Substitutions in a nanobody against holo-[acyl-carrier-protein] synthase

The starting design was a nanobody set against a largely helical patch of holo-[acyl-carrier-protein] synthase from a candidate division WOR-3 bacterium. All structures and binding outcomes here were predicted by computer, not measured.

Target sequence: MTLFKMISVGVDIVSVRRISFLIEKYGNRFLERVYSKRERNYCNGKKDPPICFAGKFAAKEAVIKALSLKNVSLKNIEILNSDGAPFVVVNGEVINGVSISVSHERDFAVAVCAFIKEV

Starting nanobody, numbered sequentially along the chain like the target: QVQLVESGGGLVRTGGSLRLSCAASGSSLRLKDMKWYRQAPGLQREWIATIEFDGRTKYASSVEGRFTGSRENEETVYLYLNNLEPEDTAVYYCEVSDYLPGVSYWGQGTQVTVSS

The predicted pose of the binder on its target:
């Protein structure tokens, strides 16, 4: 019996100014709701933290779309790095079979998540 | 970009209750503040409730204690109207503000009529 493989793709684009606005207006209320401690530590070490936060936000949304996640808070969808390559942890479990790419241009961050699953 | 649709209005007697819904399409309500307004005939549109991005709520004094806002999910918010009075008769609207100053998205409104 041949199994079919399907590619699920999620994409999201986020304004860096929108993320900066949320950080300025709500501070840690926003950051702690959306990002794990590991993600906050990582981005706060960057030259321009809002750019980093926007990229991770877009990536989280792309993951939700690609995996059809429901009832999972953004904080629990971690976009982490190992040797410069992104990987995804959901509710503490590393997710295999996903590829993430994030790009930035001026005020925007865009992320793509590709997920291969058997149908 | 965001399209908002209110529903749940209707005719109710004094003392009655209704639940209004605001549903977003075309975009998620995730991390957006949602506001409820109402407009009675011949009056200016009045702010009545804010449901912040994380679910915290604020109310106008005219409805505090009687109305309750909540988020259902990333696409829908509710406004529970309790102990309704004839003065609550109005068209009720939901609104999302853009992070750009002066940019807002509004629904078409839902009519609430409270009879004696």
């Amino acid at each position: 019996m041949t199994l079919f493989k399907m590619i699920s793709v999620g994409v999201d684009i986020v304004s860096v100014r929108r993320i900066s606005f949320l950080i300025e207006k709500y501070g840690n209320r926003f950051l702690e709701r959306v990002y794990s401690k590991r993600e906050r530590n990582y981005c706060n070490g960057k030259k321009d933290p809002p750019i980093c936060f926007a990229g991770k936000f877009a990536a989280k949304e792309a993951v939700i779309k690609a995996l059809s996640l429901k009832n999972v808070s953004l904080k629990n969808i971690e976009i982490l790095n190992s040797d410069g390559a992104p990987f995804v942890v959901v509710n503490g479990e590393v997710i295999n079979g996903v590829s993430i790419s994030v790009s930035h241009e001026r005020d925007f961050a865009v992320a793509v998540c590709a997920f291969i699953k058997e149908v | 970009q965001v399209q908002l649709v209110e529903s749940g209005g209707g005719l109710v007697r004094t003392g009655g209750s209704l639940r209004l819904s605001c549903a977003a399409s075309g975009s998620s309500l995730r991390l957006k503040d949602m506001k409820w307004y109402r407009q009675a005939p011949g009056l200016q549109r009045e702010w009545i409730a804010t449901i912040e991005f994380d679910g915290r709520t604020k109310y106008a004094s005219s409805v505090e204690g009687r109305f309750t806002g909540s988020r259902e999910n990333e696409e829908t918010v509710y406004l529970y109207l309790n102990n309704l009075e004839p003065e609550d008769t109005a068209v009720y609207y939901c609104e999302v503000s853009d992070y750009l100053p002066g940019v807002s998205y509004w629904g078409q409104g839902t009519q609430v009529t409270v009879s004696s």

In CDR1, binder L31 lay against target L22, F30, V34 and F57. Binder R30 formed a salt bridge with target E61, touched L74 and made a backbone hydrogen bond to R18, while binder D33 paired with target K25 and hydrogen-bonded to Y26. In CDR2, binder F53 rested on target Y26, R29, F30 and R33, and binder E52, D54 and R56 surrounded target R29. In CDR3, binder Y99 hydrogen-bonded to target S15 and lay along R17, R18 and F21.

Each mutant was made from, and compared with, the best design so far, called the parent sequence. All substitutions were in the binder.

Mutant 1. L31D/E52D ranked far lower, and no reliable binding position emerged. Aspartate put a charge where leucine had met target L22, F30, V34 and F57, a probably costly burial. Shortening E52 may also have strained its salt bridge to target R29.

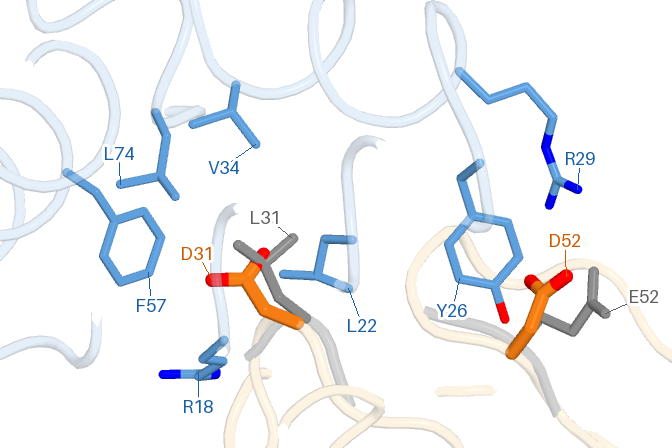
L31D/E52D laid onto the parent's pose near target L22, R29, V34 and F57, with old side chains gray, new ones orange and target residues blue. The close-ups each come from a single predicted structure, whose polar contacts are dashed; the text follows the consensus of the predictions, so the two can differ.

Mutant 2. L31N/Y99M was predicted to be strongly deleterious, leaving the complex uncertain. Asparagine is neutral but still polar, a likely mismatch for the hydrophobic surface under L31. Methionine lacked the ring and hydroxyl that Y99 had presented to target F21 and S15.

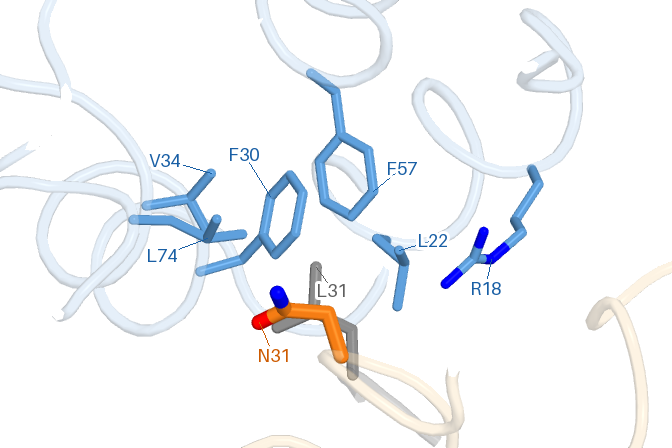
L31N near target L22, F30, V34 and F57.

Mutant 3. R30Y/R56Y ranked higher and became the parent sequence. Y30 kept contact with target L74 but gave up the bonds to E61 and R18, and binder D54 stopped touching target R33. Y56 only grazed target R29, where R56 had placed like charges together. Relief of that repulsion may have outweighed the losses, though neither substitution was tried alone.

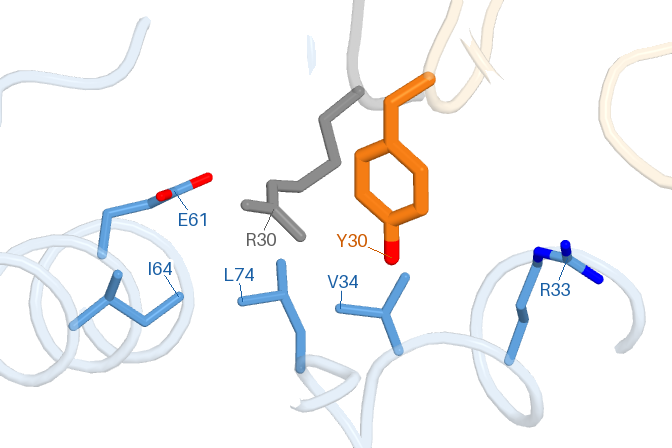
R30Y near target R33, E61 and L74.

Mutant 4. For L31I/Y99L, predicted affinity was much lower. The binder shifted, I31 retained only target V34, and binder D33 lost its salt bridge to target K25. L99 moved onto target L22 and Y26, with a backbone hydrogen bond to R18. Isoleucine branches nearer the backbone than leucine, so shape may have mattered as well as hydrophobicity.

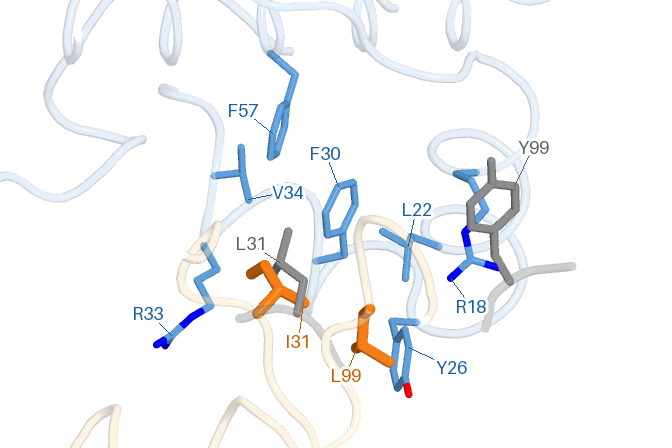
L31I/Y99L near target R18, L22, Y26 and V34.

Mutant 5. D54P/Y99I ranked far worse, with no dependable placement on the target. Proline removed a salt bridge to target R29 and may have distorted CDR2. Isoleucine could not reproduce the tyrosine's hydrogen bond to target S15 or its flat packing surface.

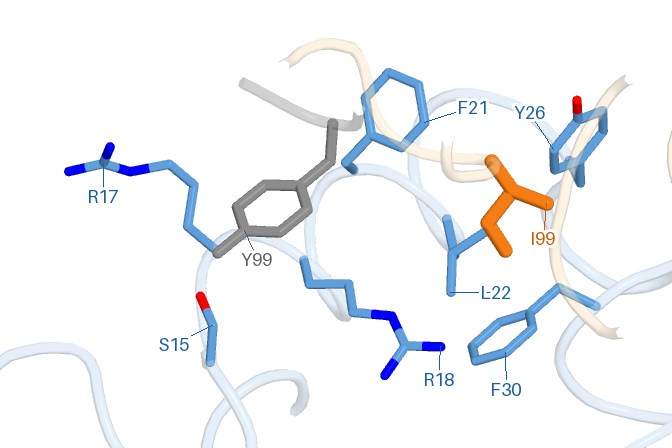
Y99I laid onto the parent's pose near target S15, R18 and F21.

Mutant 6. Y30D/F53L was predicted to diminish binding greatly, and the pose became uncertain. Aspartate replaced a ring beside hydrophobic target L74. Leucine probably covered less of target Y26, R29, F30 and R33 than phenylalanine had.

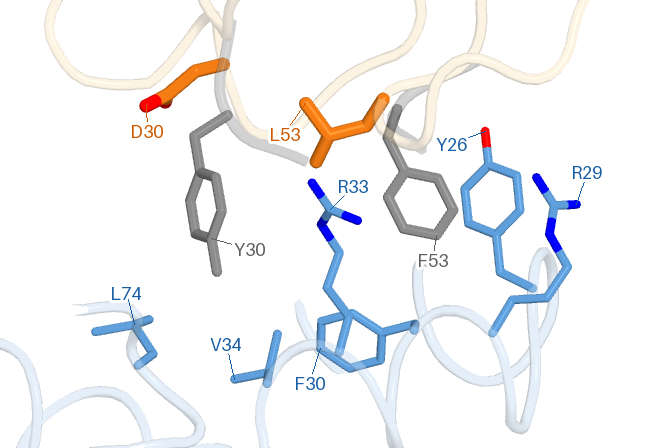
Y30D/F53L laid onto the parent's pose near target Y26, F30, R33 and L74.

Mutant 7. D33Q/E52Y ranked much lower and could not be placed with confidence. Both substitutions removed a negative charge from a salt bridge, D33 with target K25 and E52 with target R29. Neutral side chains plausibly suited this basic stretch less well.

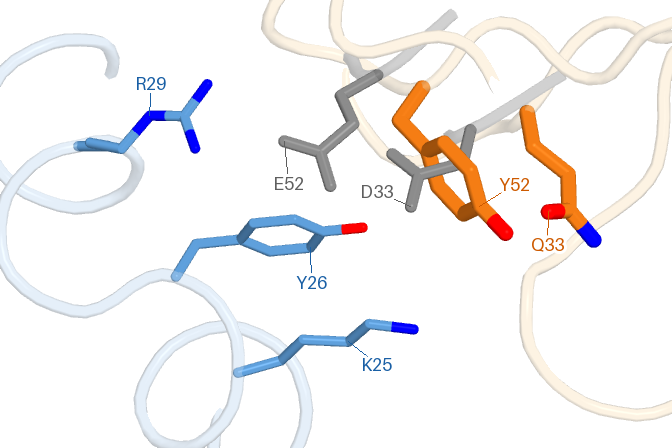
D33Q/E52Y near target K25, Y26 and R29.

Mutant 8. Y56N/L100F was predicted to be highly deleterious. N56 brushed target R29 as tyrosine had, and F100 skimmed target S15 and R17, where leucine had skimmed R17. However, the binder shifted and its Y99 lost the hydrogen bond to target S15. Such light contacts left the size of the drop unexplained.

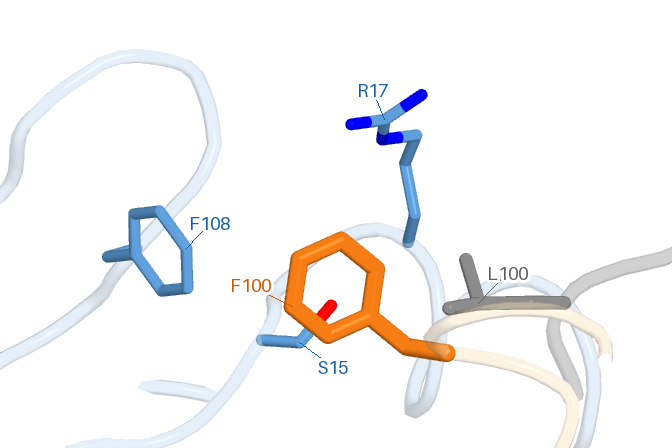
L100F near target S15, R17 and F108.

Mutant 9. S97I/G102D was predicted to boost binding and was carried forward. In CDR3, D102 gained packing and a salt bridge with target R18, where glycine had made no lasting contact. Position 97 made none before or after. Binder L100 reached target R18, binder Y99 gained target L22 but lost its bond to S15, and binder L31 traded target L22 for R33. The bridge from binder D33 to target K25 disappeared. The new charge pair was the likeliest benefit, although I97 might have helped shape the loop.

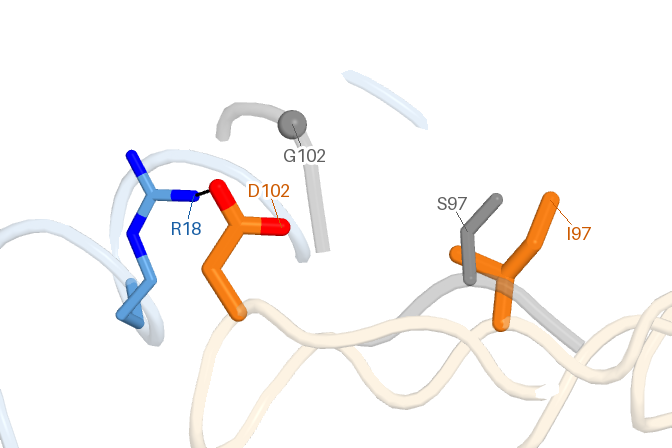
S97I/G102D near target R18, with the old binder laid onto the new pose.

Mutant 10. With S27D/P101Q, predicted affinity was higher, making this the new parent sequence. Neither position touched the target steadily before or after, though binder Y99 gained contact with target K25. Direct contacts did not explain the gain; added negative charge near a basic surface, or a freer CDR3, may have contributed.

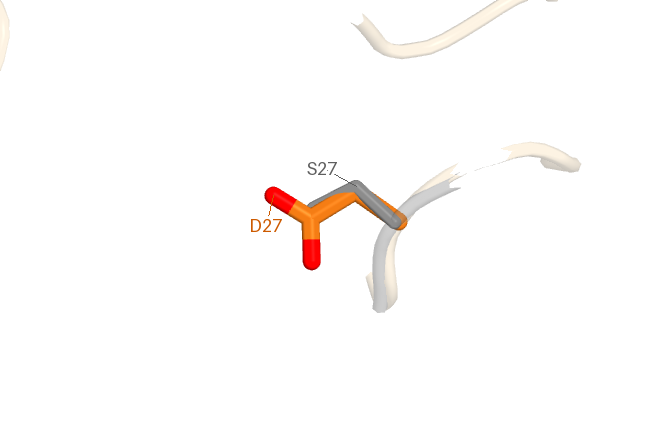
S27D, with no target residue close enough to be drawn.

Mutant 11. D33Y/E52P ranked far below its parent, without a credible pose. D33 had hydrogen-bonded to target Y26, while E52 had leaned on that ring and paired with target R29. A bulky tyrosine and a rigid proline probably disrupted this polar cluster.

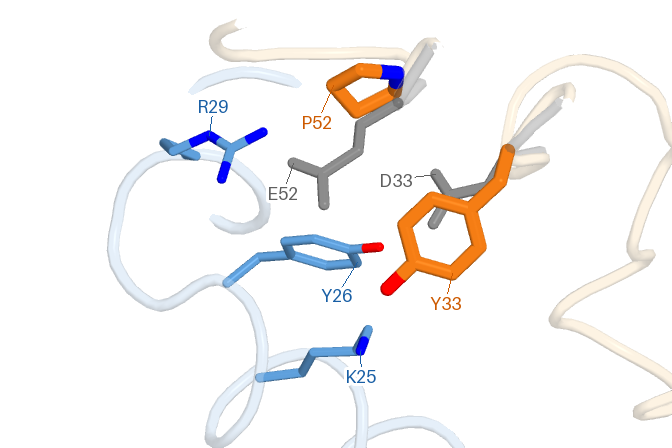
D33Y/E52P laid onto the parent's pose near target K25, Y26 and R29.

Mutant 12. E52W/L100D was predicted to diminish binding sharply, and its placement was unreliable. Tryptophan removed the charge facing target R29. In this parent, L100 nestled against target R18, I19, L22 and F57, a mostly hydrophobic site likely to disfavor aspartate.

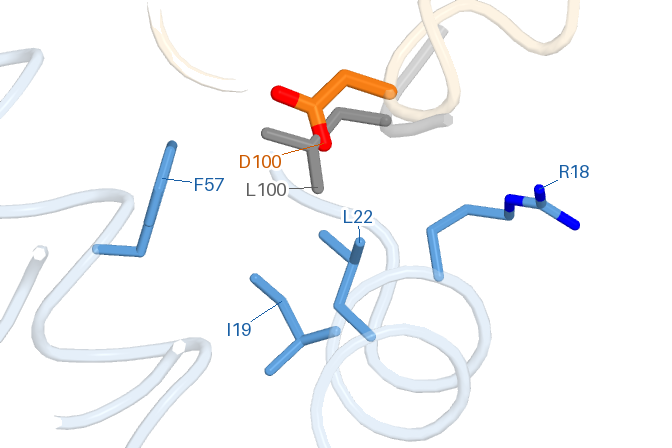
L100D laid onto the parent's pose near target R18, I19, L22 and F57.

Mutant 13. Y30K/E52M ranked much worse, with no trustworthy complex. Y30 had rested against target R33 and L74, so lysine risked repulsion from that arginine. Methionine roughly matched glutamate's length but could not form its salt bridge to target R29.

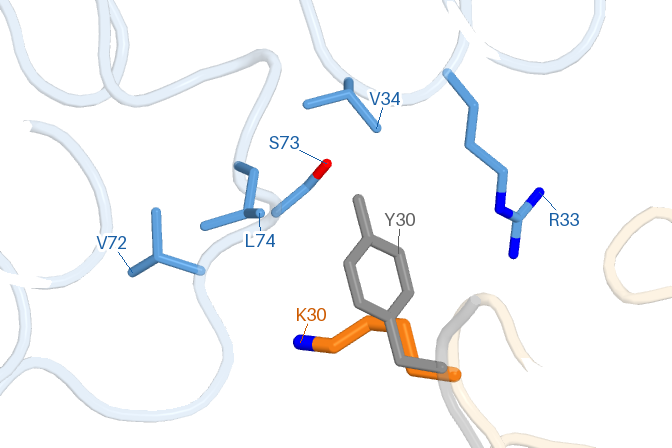
Y30K laid onto the parent's pose near target R33 and L74.

Mutant 14. Predicted affinity for Y30F/F53V was far lower, and the binding position was unresolved. Position 30 lost only a hydroxyl, whereas position 53 lost the ring that had met target Y26, R29, F30 and R33. The small valine seemed the likelier cause.

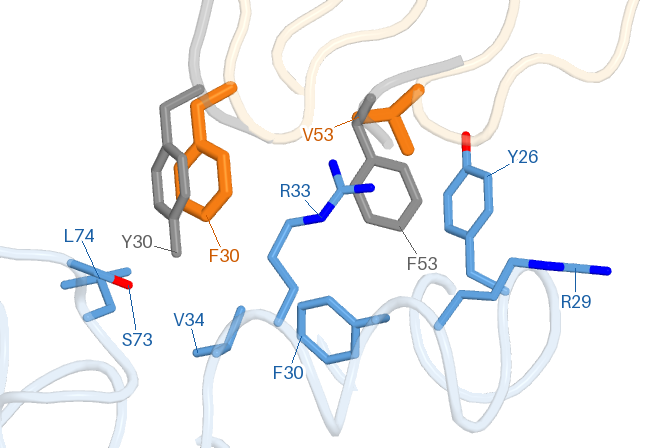
Y30F/F53V near target Y26, F30, R33 and L74.

Mutant 15. F53W/Y56N ranked far lower. W53 touched the same target residues as phenylalanine, and N56 still grazed target R29, so the contacts did not explain the result. Tryptophan may have fitted less well, but Y56N had also appeared in mutant 8 and could have contributed.

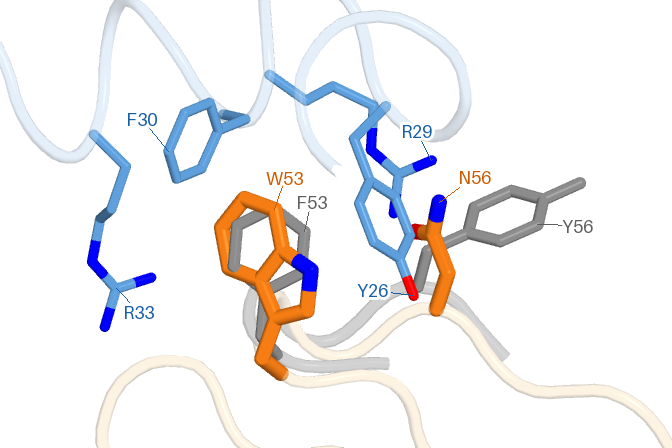
F53W/Y56N near target Y26, R29, F30 and R33.

Mutant 16. F53L/D102Y was predicted to be severely deleterious, with no convincing pose. Leucine again removed the ring beside target Y26 and F30, and tyrosine removed the charge paired with target R18. Either loss could have been responsible.

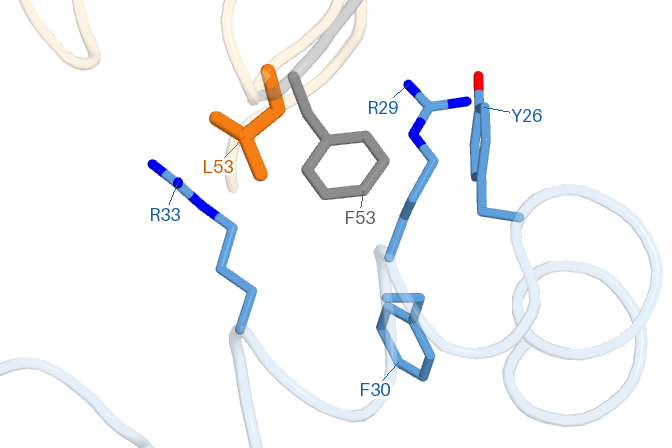
F53L laid onto the parent's pose near target Y26, R29, F30 and R33.

Mutant 17. E52H/D102G ranked far worse. H52 stayed against target Y26 but offered R29 a hydrogen bond instead of a salt bridge. G102 scarcely reached target R18, and binder L100 lost that contact too. This suggested that the two arginines were better met by acids.

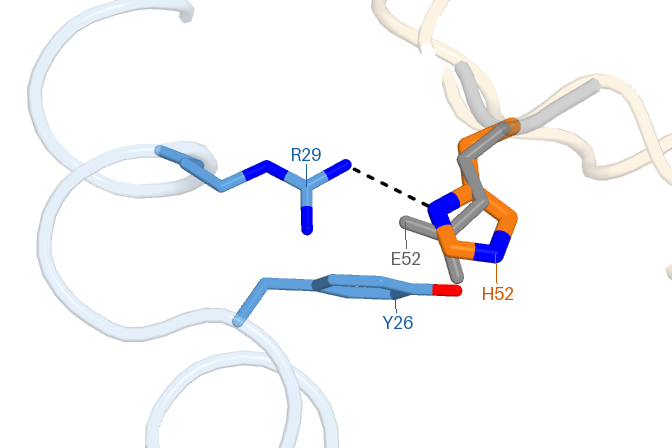
E52H near target Y26 and R29.

Mutant 18. For D54P/L100Q, predicted affinity was much lower. The binder shifted, bringing P54 onto target Y26, R29, F30 and R33. Q100 left the hydrophobic site and hydrogen-bonded to the backbone of target I13 and S15. Binder Y30 and L31 found new contacts, but binder L31 lost target V34, binder D33 lost target Y26, and both salt bridges to target R29 vanished. The new contacts apparently did not compensate.

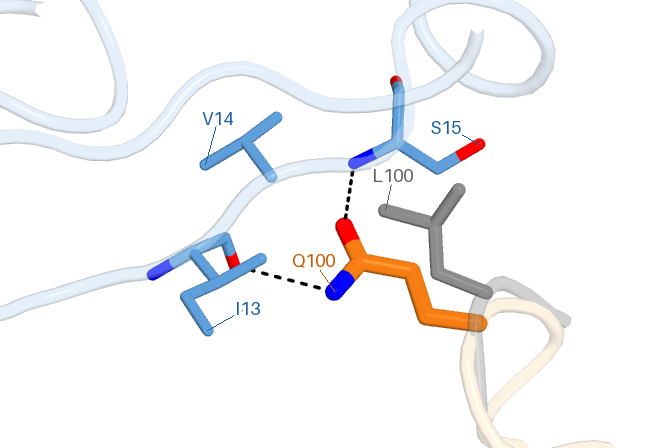
L100Q near target I13, V14 and S15, with the old binder laid onto the new pose.

Mutant 19. Y99W/L100I ranked lower. W99 still lay against target F21, L22 and K25 but lost the backbone hydrogen bond to R18. I100 kept target L22 and F57 while losing R18 and I19. These similar side chains seemed to preserve only part of the fit.

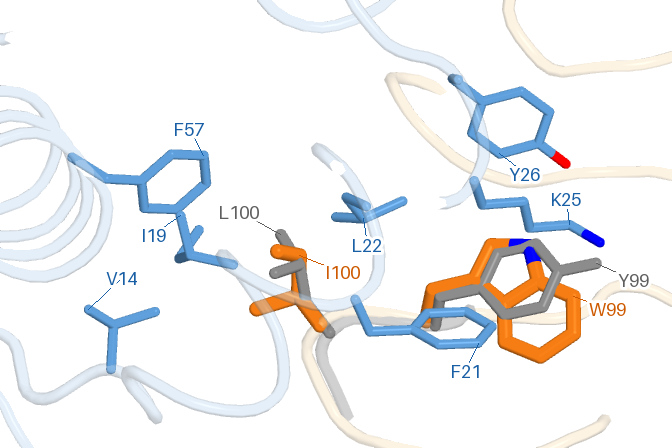
Y99W/L100I near target I19, F21, L22, K25 and F57.

The best design was mutant 10, carrying S27D/R30Y/R56Y/S97I/P101Q/G102D. It ranked far higher than the start, with a confidently predicted interface that also paired binder framework residue E74 with target R33.

Final nanobody: QVQLVESGGGLVRTGGSLRLSCAASGDSLYLKDMKWYRQAPGLQREWIATIEFDGYTKYASSVEGRFTGSRENEETVYLYLNNLEPEDTAVYYCEVIDYLQDVSYWGQGTQVTVSS

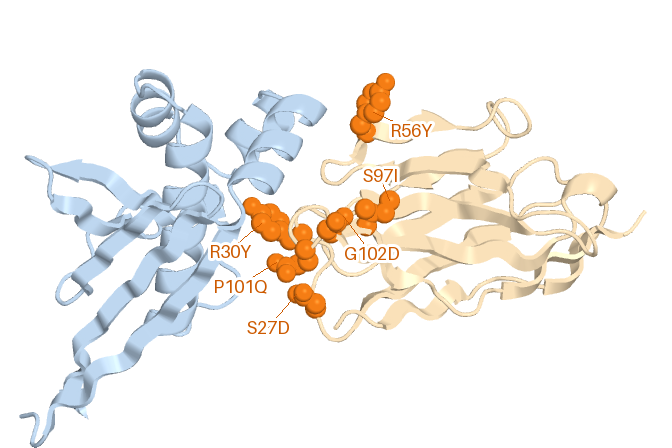
The final complex, with the target pale blue, the binder pale orange and side chains that differ from the start as orange spheres.

The predictions favored a binder that covered this target's hydrophobic helical surface and met its arginines with acids. Substitutions came in pairs, so individual preferences remained inferences.

The favored core had binder L31 against target F30, V34 and F57; binder F53 against target Y26, R29, F30 and R33; binder Y99 against target F21, L22 and K25; and binder L100 against target I19, L22 and F57. Binder Y30 extended it to target R33 and L74. Around it, binder E52 and D54 paired with target R29, binder D102 paired with target R18, and binder D33 hydrogen-bonded to target Y26.

The predictions argued against polar or charged residues at binder positions 31 and 100, loss of the rings at 53 and 99, removal of those acids, and positive charge beside target R29 or R33. Even swaps of leucine to isoleucine, or of a ring to tryptophan, appeared only in lower-ranked mutants, suggesting that side-chain shape mattered along with chemistry.